Engineer: The site on this bacterial ferritin-like domain-containing protein mixes exposed aromatic and aliphatic side chains with acids and arginines. A binder has to cover the greasy patches without stranding the charges beside them. Ours is a 64-residue minibinder.

The target sequence is: MHTREGIGDRLRAAAFAEVQAEAAFLWAADHYSDAGTELKNCWGALAVEERKHRDWLVGRMRELDIATDERPVSDMLWNSLVRCASARDFCHYMAGAEERGRRAGERFHERLGAVDKATAEIFGRIAREELGHIAMAFRFFPA

The starting binder is: MFKGFTKKEEEEFSELILKLFKHTFERAKKSGNLPGLKPLLEAMLHIVKSPKGRKEIEKELKKV

Predicted starting complex, target first:
């Protein structure tokens, strides 16, 4: 599981997920008229965080000479977002997606620790920062 | 850690992203109903920087 191909697949999937998350937060700020200005500003800040994570992942892929376009990418996020009729629905959906991504990243961090420390550190740091993203959603819309 | 992209690199990366989203579009179109296509196209206008890419997205948005 710790082959160059397996590491490459994980980096590609994570980088594309961050790109989609950035796009989703920016889109939400234009889409949900029931969202107040403070929430829209927070989505903008989250989009900046997702772009930072993208940069870390793409930078690592470049260091490892891993191609960015070898696999198809999922449309599951966008098909799910049509069911989010309100800012509350969007925040809770994204918090769930962030939590699933966080757990996957922690597992990958743990499994990579001795094999590829630099990649493991990136996933570990992303997972820790995703806790703040989840907390932000529940600040505006408690469960 | 990677310190971020130059303006030229951002434009090049946005073209790669558009290519990847196009593959997702074409697969979804073949499968039929595309409930997420409109929000995806709207979202892509936030991250695709090239004038040609943006025109392609706008053209697709008119069809939905």
């Amino acid at each position: 599981m710790h082959t160059r191909e397996g590491i490459g697949d994980r980096l590609r999937a994570a980088a594309f997920a961050e790109v989609q998350a950035e796009a989703a937060f920016l889109w939400a700020a234009d889409h949900y008229s029931d969202a107040g200005t403070e929430l829209k500003n927070c989505w903008g800040a989250l989009a900046v965080e997702e772009r930072k994570h993208r940069d870390w992942l793409v930078g690592r892929m470049r260091e490892l000479d891993i191609a960015t376009d070898e696999r198809p990418v999922s449309d599951m996020l966008w098909n799910s977002l049509v069911r989010c009729a309100s800012a509350r629905d969007f925040c809770h959906y994204m918090a769930g997606a962030e939590e699933r991504g966080r757990r996957a990243g922690e597992r990958f961090h743990e499994r990579l620790g001795a094999v590829d420390k630099a990649t493991a550190e990136i996933f570990g740091r992303i997972a820790r920062e995703e806790l703040g993203h989840i907390a932000m959603a529940f600040r505006f819309f408690p469960a | 850690m990677f310190k971020g992209f130059t303006k030229k690199e951002e434009e090049e990366f946005s073209e790669l992203i558009l290519k990847l989203f196009k593959h997702t579009f074409e697969r979804a179109k073949k499968s039929g109903n595309l409930p997420g296509l409109k929000p995806l196209l709207e979202a892509m206008l936030h991250i695709v920087k090239s004038p040609k890419g943006r025109k392609e997205i706008e053209k697709e948005l008119k069809k939905v």

How do they meet?

Analyst: All structures and outcomes here are computed predictions, not measurements. The binder's opening loop lays F2 on target G59 and F5 on target R54 and V58. Its first helix covers target F16 and V19, and its second covers target A23, W27 and W78. Each round mutates the template, the best design so far.

Engineer: What do F2N and F5Q do?

Analyst: They are predicted to impair binding severely. Neither amide keeps a steady contact, the pose shifts, and binder E10 loses its salt bridge to target R54. The loop probably needs nonpolar bulk to stay seated.

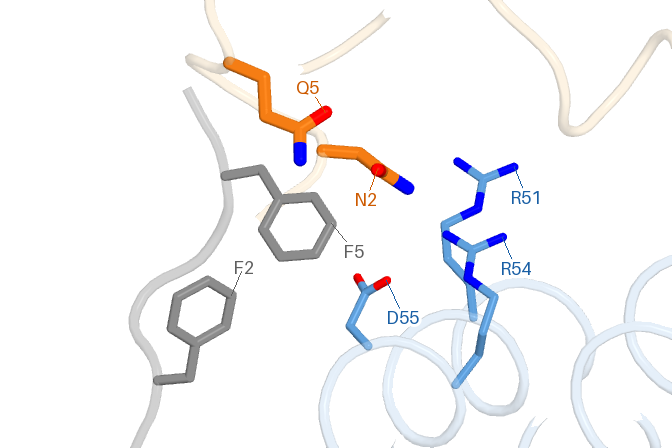
F2N and F5Q near target R51, R54 and D55, with old side chains gray, new ones orange and target residues blue. Throughout, dashed lines are the polar contacts of just the one model drawn; a bond that most other predictions lack is treated as absent in the text.

Engineer: And R27Y with L40F?

Analyst: Predicted binding is essentially unchanged, so the template stays. Binder R27 only grazes target P72 and V73, and tyrosine finds no lasting partner. Phenylalanine at 40 rests on target W78, as leucine does.

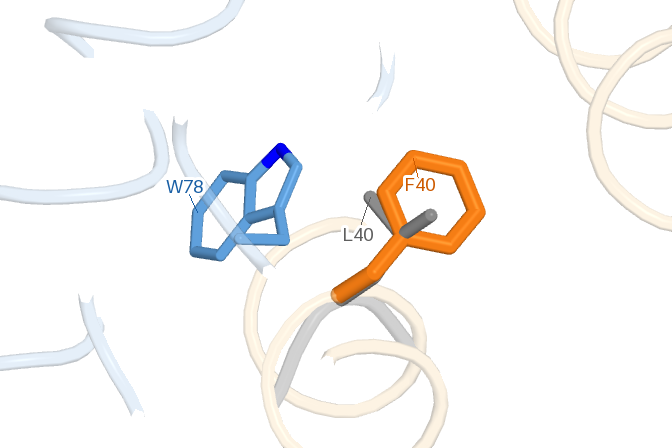
L40F beside target W78.

Engineer: What about R27D and I47R?

Analyst: That pair scores far below the template. Binder I47 normally lies against target E22 and A23, where a long charged side chain may fit poorly. The variant has no reliable placement, so contacts cannot confirm this.

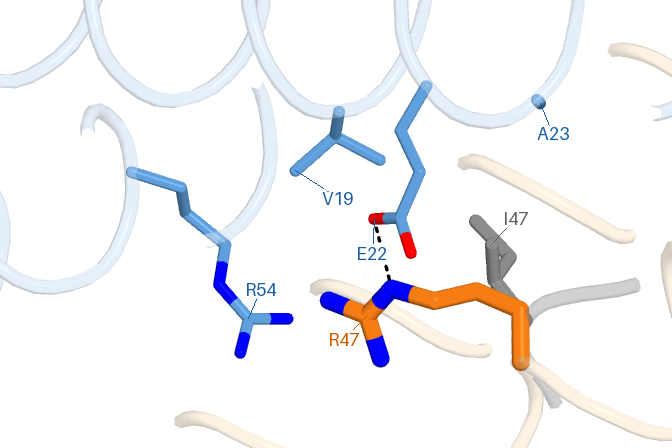
I47R with target V19, E22, A23 and R54.

Engineer: How do F2V and I47E fare?

Analyst: They are expected to reduce affinity sharply. The binder's position becomes uncertain. Plausibly valine covers target G59 less well than a ring, and glutamate is repelled by target E22.

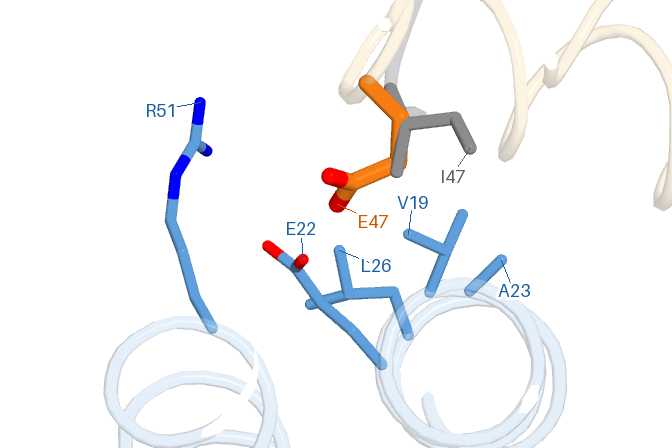
I47E with target V19, E22, A23, L26 and R51.

Engineer: In the first helix, L16A and F21D?

Analyst: Predicted binding is greatly reduced, with no dependable pose. In the template, binder L16 meets target T68 and D69, and binder F21 meets target Q20. Both mutations remove nonpolar surface, a likely cause.

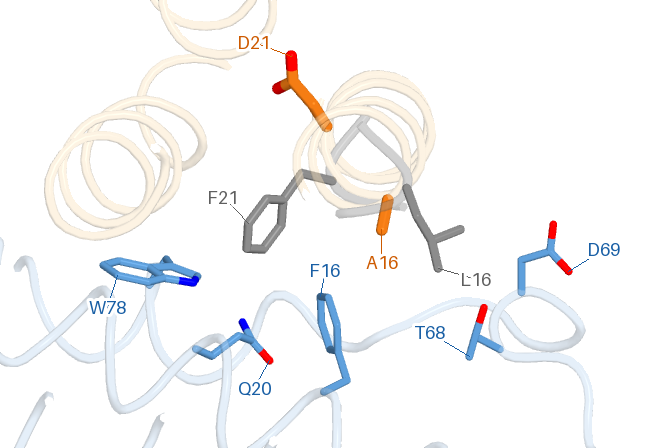
F21D and L16A, laid onto the template's pose, with target F16, Q20, T68, D69 and W78.

Engineer: In the second helix, P39R and L40Y?

Analyst: They are predicted to improve binding, and both enter the template. Proline touches target W27 and V82; arginine keeps W27, reaches target L81 and hydrogen-bonds to its backbone. Tyrosine extends leucine's contact with target W78 to L77 and L81. Binder R27 also gains a salt bridge to target D75, although binder T24 loses its contacts. Broader coverage may explain the gain, but neither mutation can be credited alone.

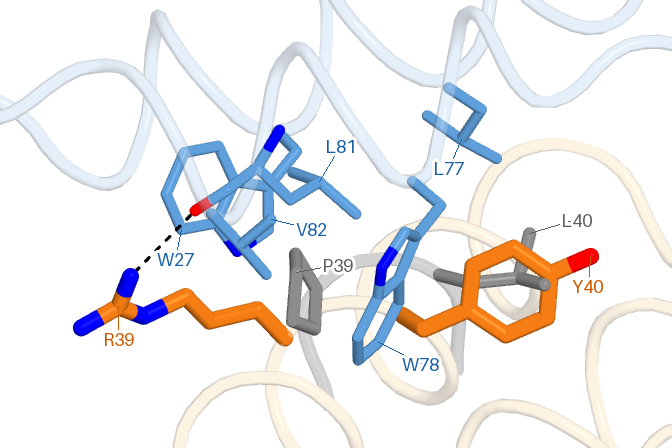
P39R and L40Y with target W27, L77, W78, L81 and V82.

Engineer: What follows from I17V and L37E?

Analyst: The variant scores about level with the template and is not kept. Valine holds isoleucine's contact with target V19, while binder position 37 only brushes target W78 either way.

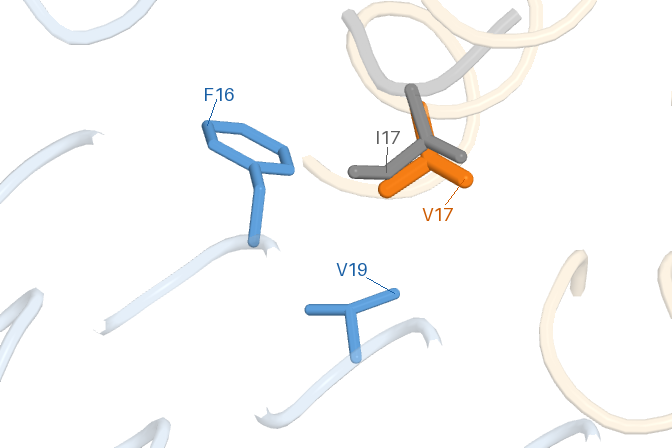
I17V beside target F16 and V19.

Engineer: And F13Q with R27G?

Analyst: The combination is computed to be highly unfavorable. Binder F13 spans target V19, R54 and V58. In a shifted pose, glutamine instead touches target R51 and hydrogen-bonds to E22 and R54, while glycine gives up the bridge to target D75. The new bonds apparently cannot repay those losses.

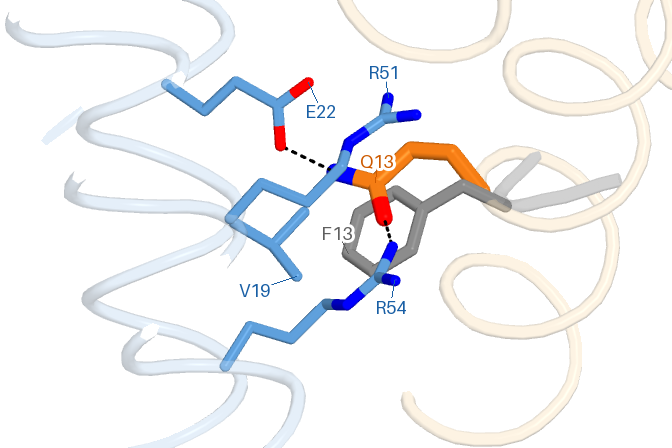
F13Q with target V19, E22, R51 and R54.

Engineer: What happens with F2A and I47V?

Analyst: Predicted binding is much reduced. Alanine keeps target D55 but trades G59 for W56, while valine keeps target E22 and A23 and adds V19. Some packing around target L77 and W78 also goes. The missing ring is a suspect, though this round cannot separate the two.

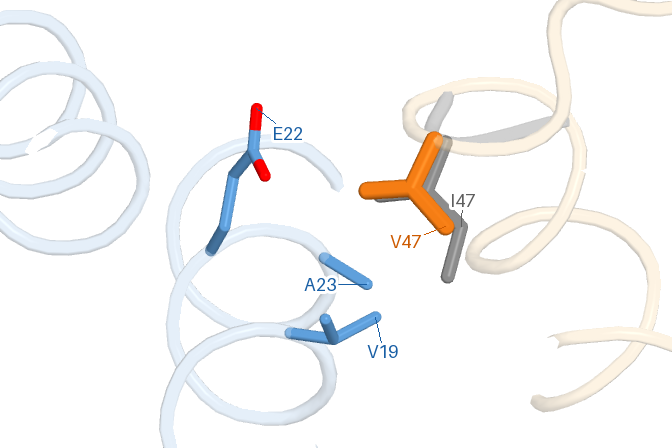
I47V with target V19, E22 and A23.

Engineer: Two tyrosines, G4Y and F5Y?

Analyst: They score far below the template. Binder G4 skims target D55, and Y4 holds nothing steadily. Binder Y5 hydrogen-bonds to that aspartate but leaves target R54 and V58 for R51, and binder F2 loses its packing. The hydroxyl may draw the loop out of place.

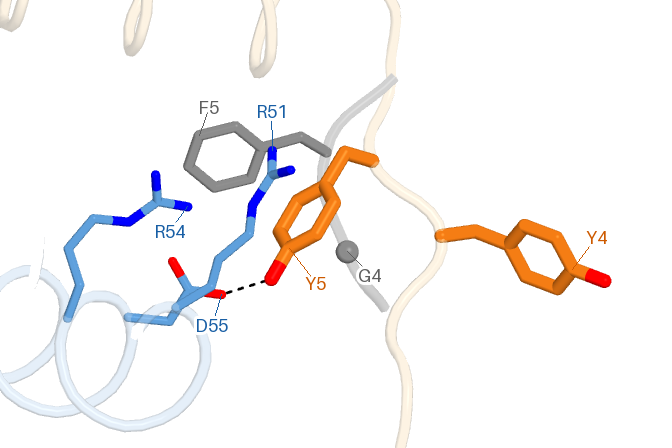
F5Y and G4Y with target R51, R54 and D55.

Engineer: How about F5M and E9Q?

Analyst: They are expected to reduce affinity substantially. Methionine retains target R54 and V58 but loses D55, and glutamine cannot preserve binder E9's salt bridge to target R62. Either the ring or the charge could matter.

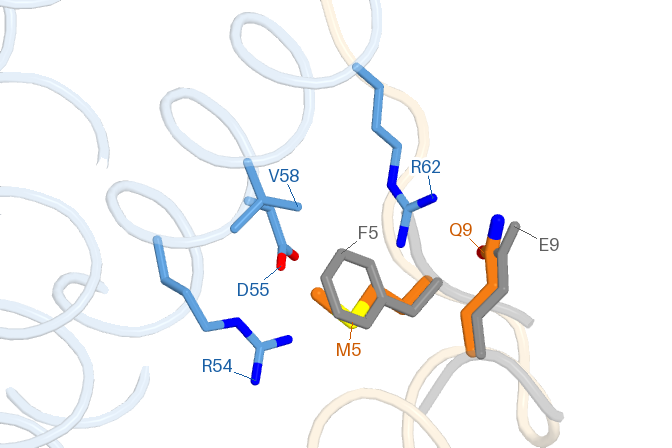
F5M and E9Q with target R54, D55, V58 and R62.

Engineer: And F2P with G36I?

Analyst: These are predicted to impair binding badly. Proline keeps target G59 and swaps D55 for W56, while binder E10 ends up near the like charge of target D55. Isoleucine settles on target V82, which glycine hardly reaches, but that seemingly fails to offset the altered loop.

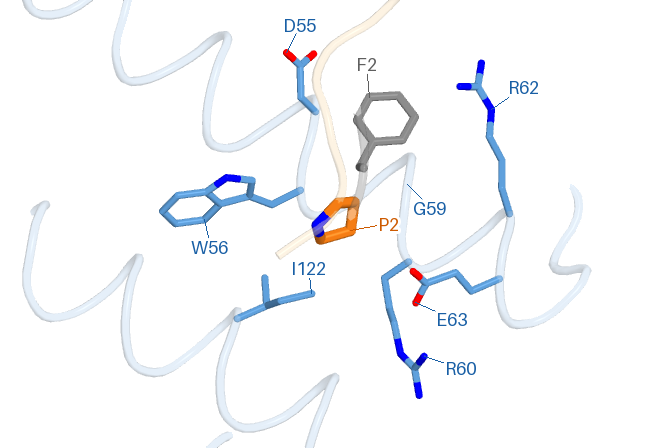
F2P with target D55, W56, G59 and nearby residues.

Engineer: What do G36R and I47V give?

Analyst: Predicted binding is improved, and this becomes the template. Arginine turns glycine's glancing contact with target V82 into packing, and valine again adds target V19. Binder F21 gains target F16, D75 and W78, although other contacts with target L77 and W78 lapse. Since valine is acceptable here, F2A looks like the main liability in the earlier pairing.

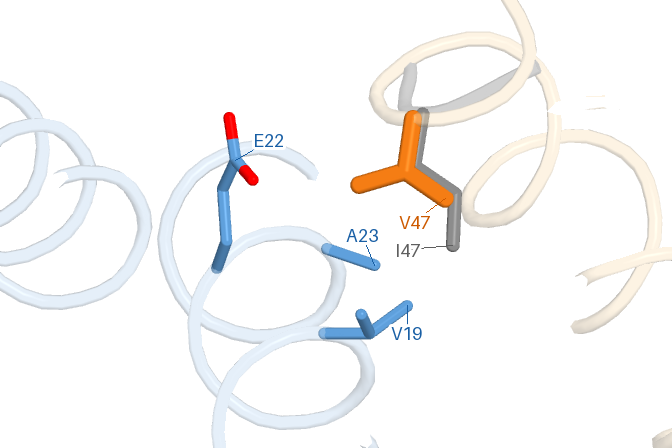
I47V beside target V19, E22 and A23.

Engineer: What about Y40L and H46Y?

Analyst: They are computed to be very unfavorable. Leucine scarcely reaches target W78, where binder Y40 rests. Tyrosine at 46 keeps histidine's contacts with target L26, W27 and D30 and adds A23, yet the pose shifts and the opening loop loses contacts. The larger ring may displace the binder.

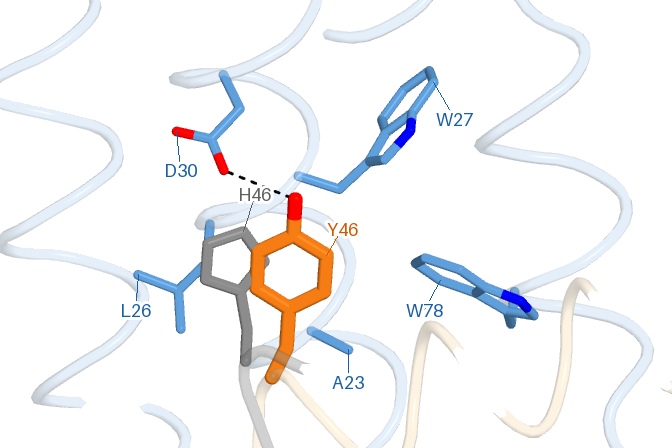
H46Y with target A23, L26, W27, D30 and W78.

Engineer: And Y40L with T24S?

Analyst: This too scores far below the template. Serine keeps threonine's hydrogen bond to target D75 but loses W78. Leucine does contact that tryptophan here, yet binder R39 loses its hold on target L81. Binder Y40 may help position its neighbor, though Y40L is never tested alone.

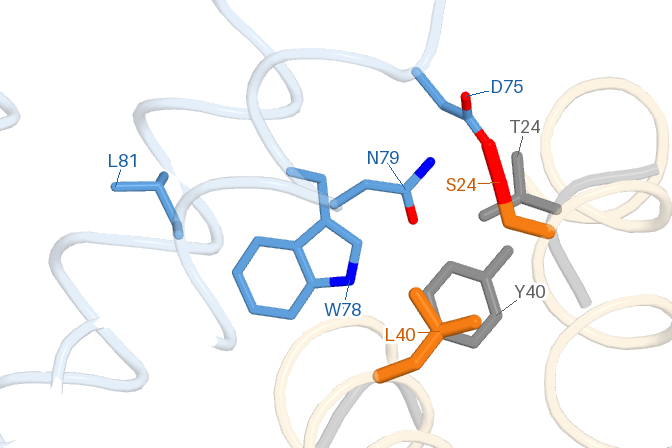
T24S and Y40L with target D75, W78, N79 and L81.

Engineer: How do F13N and H46Y compare?

Analyst: They are expected to reduce affinity greatly. The binder adopts a different pose, with asparagine touching target R51 and hydrogen-bonding to R54, whereas phenylalanine spans target F16, V19, R54 and V58. Tyrosine still bonds to target D30. As with glutamine, a polar residue at 13 seems a poor match for this patch.

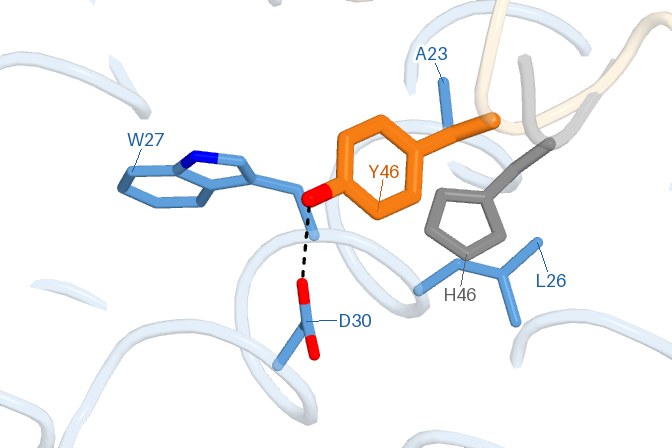
H46Y with target A23, L26, W27 and D30.

Engineer: And R27H with H46F?

Analyst: Predicted binding is severely reduced, and no trustworthy pose emerges. Chemistry suggests two losses: mostly neutral histidine poorly replaces arginine's bridge to target D75, and phenylalanine cannot make binder H46's hydrogen bond to target D30.

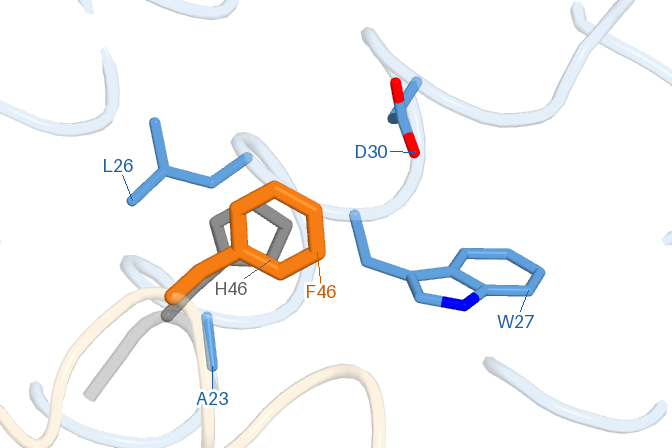
H46F with target A23, L26, W27 and D30.

Engineer: Which design is best overall?

Analyst: The one carrying G36R, P39R, L40Y and I47V. It scores far above the start, with a confidently predicted interface.

Its sequence is: MFKGFTKKEEEEFSELILKLFKHTFERAKKSGNLPRLKRYLEAMLHVVKSPKGRKEIEKELKKV

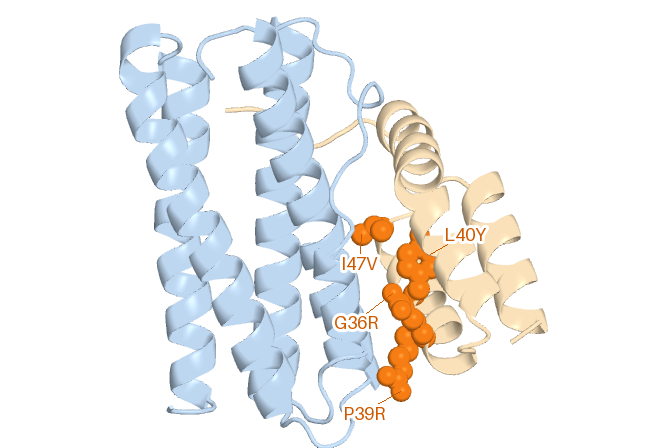
The final complex, with the target pale blue, the binder pale orange and side chains that differ from the start as orange spheres.

Engineer: So what does this target want from a binder?

Analyst: Mutations come in pairs here, so individual preferences are inferences. The predictions favor phenylalanines at binder positions 2, 5 and 13, covering the target helix from R54 to G59 and the adjacent F16 and V19. Nonpolar binder L16 and F21 extend that cover. Position 47 suits valine or isoleucine against target E22 and A23. Around target W78, L81 and V82, the favored binder combination is R36, R39 and Y40.

The predictions also favor keeping matched polar partners: binder E9 and E10 with target R62 and R54, binder T24 and R27 with target D75, and binder H46 with target D30. They argue against shrinking the phenylalanines or making them polar, placing a charge at 47, or exchanging histidine at 46 for a larger ring. In these models, a new hydrogen bond does not make up for lost aromatic packing.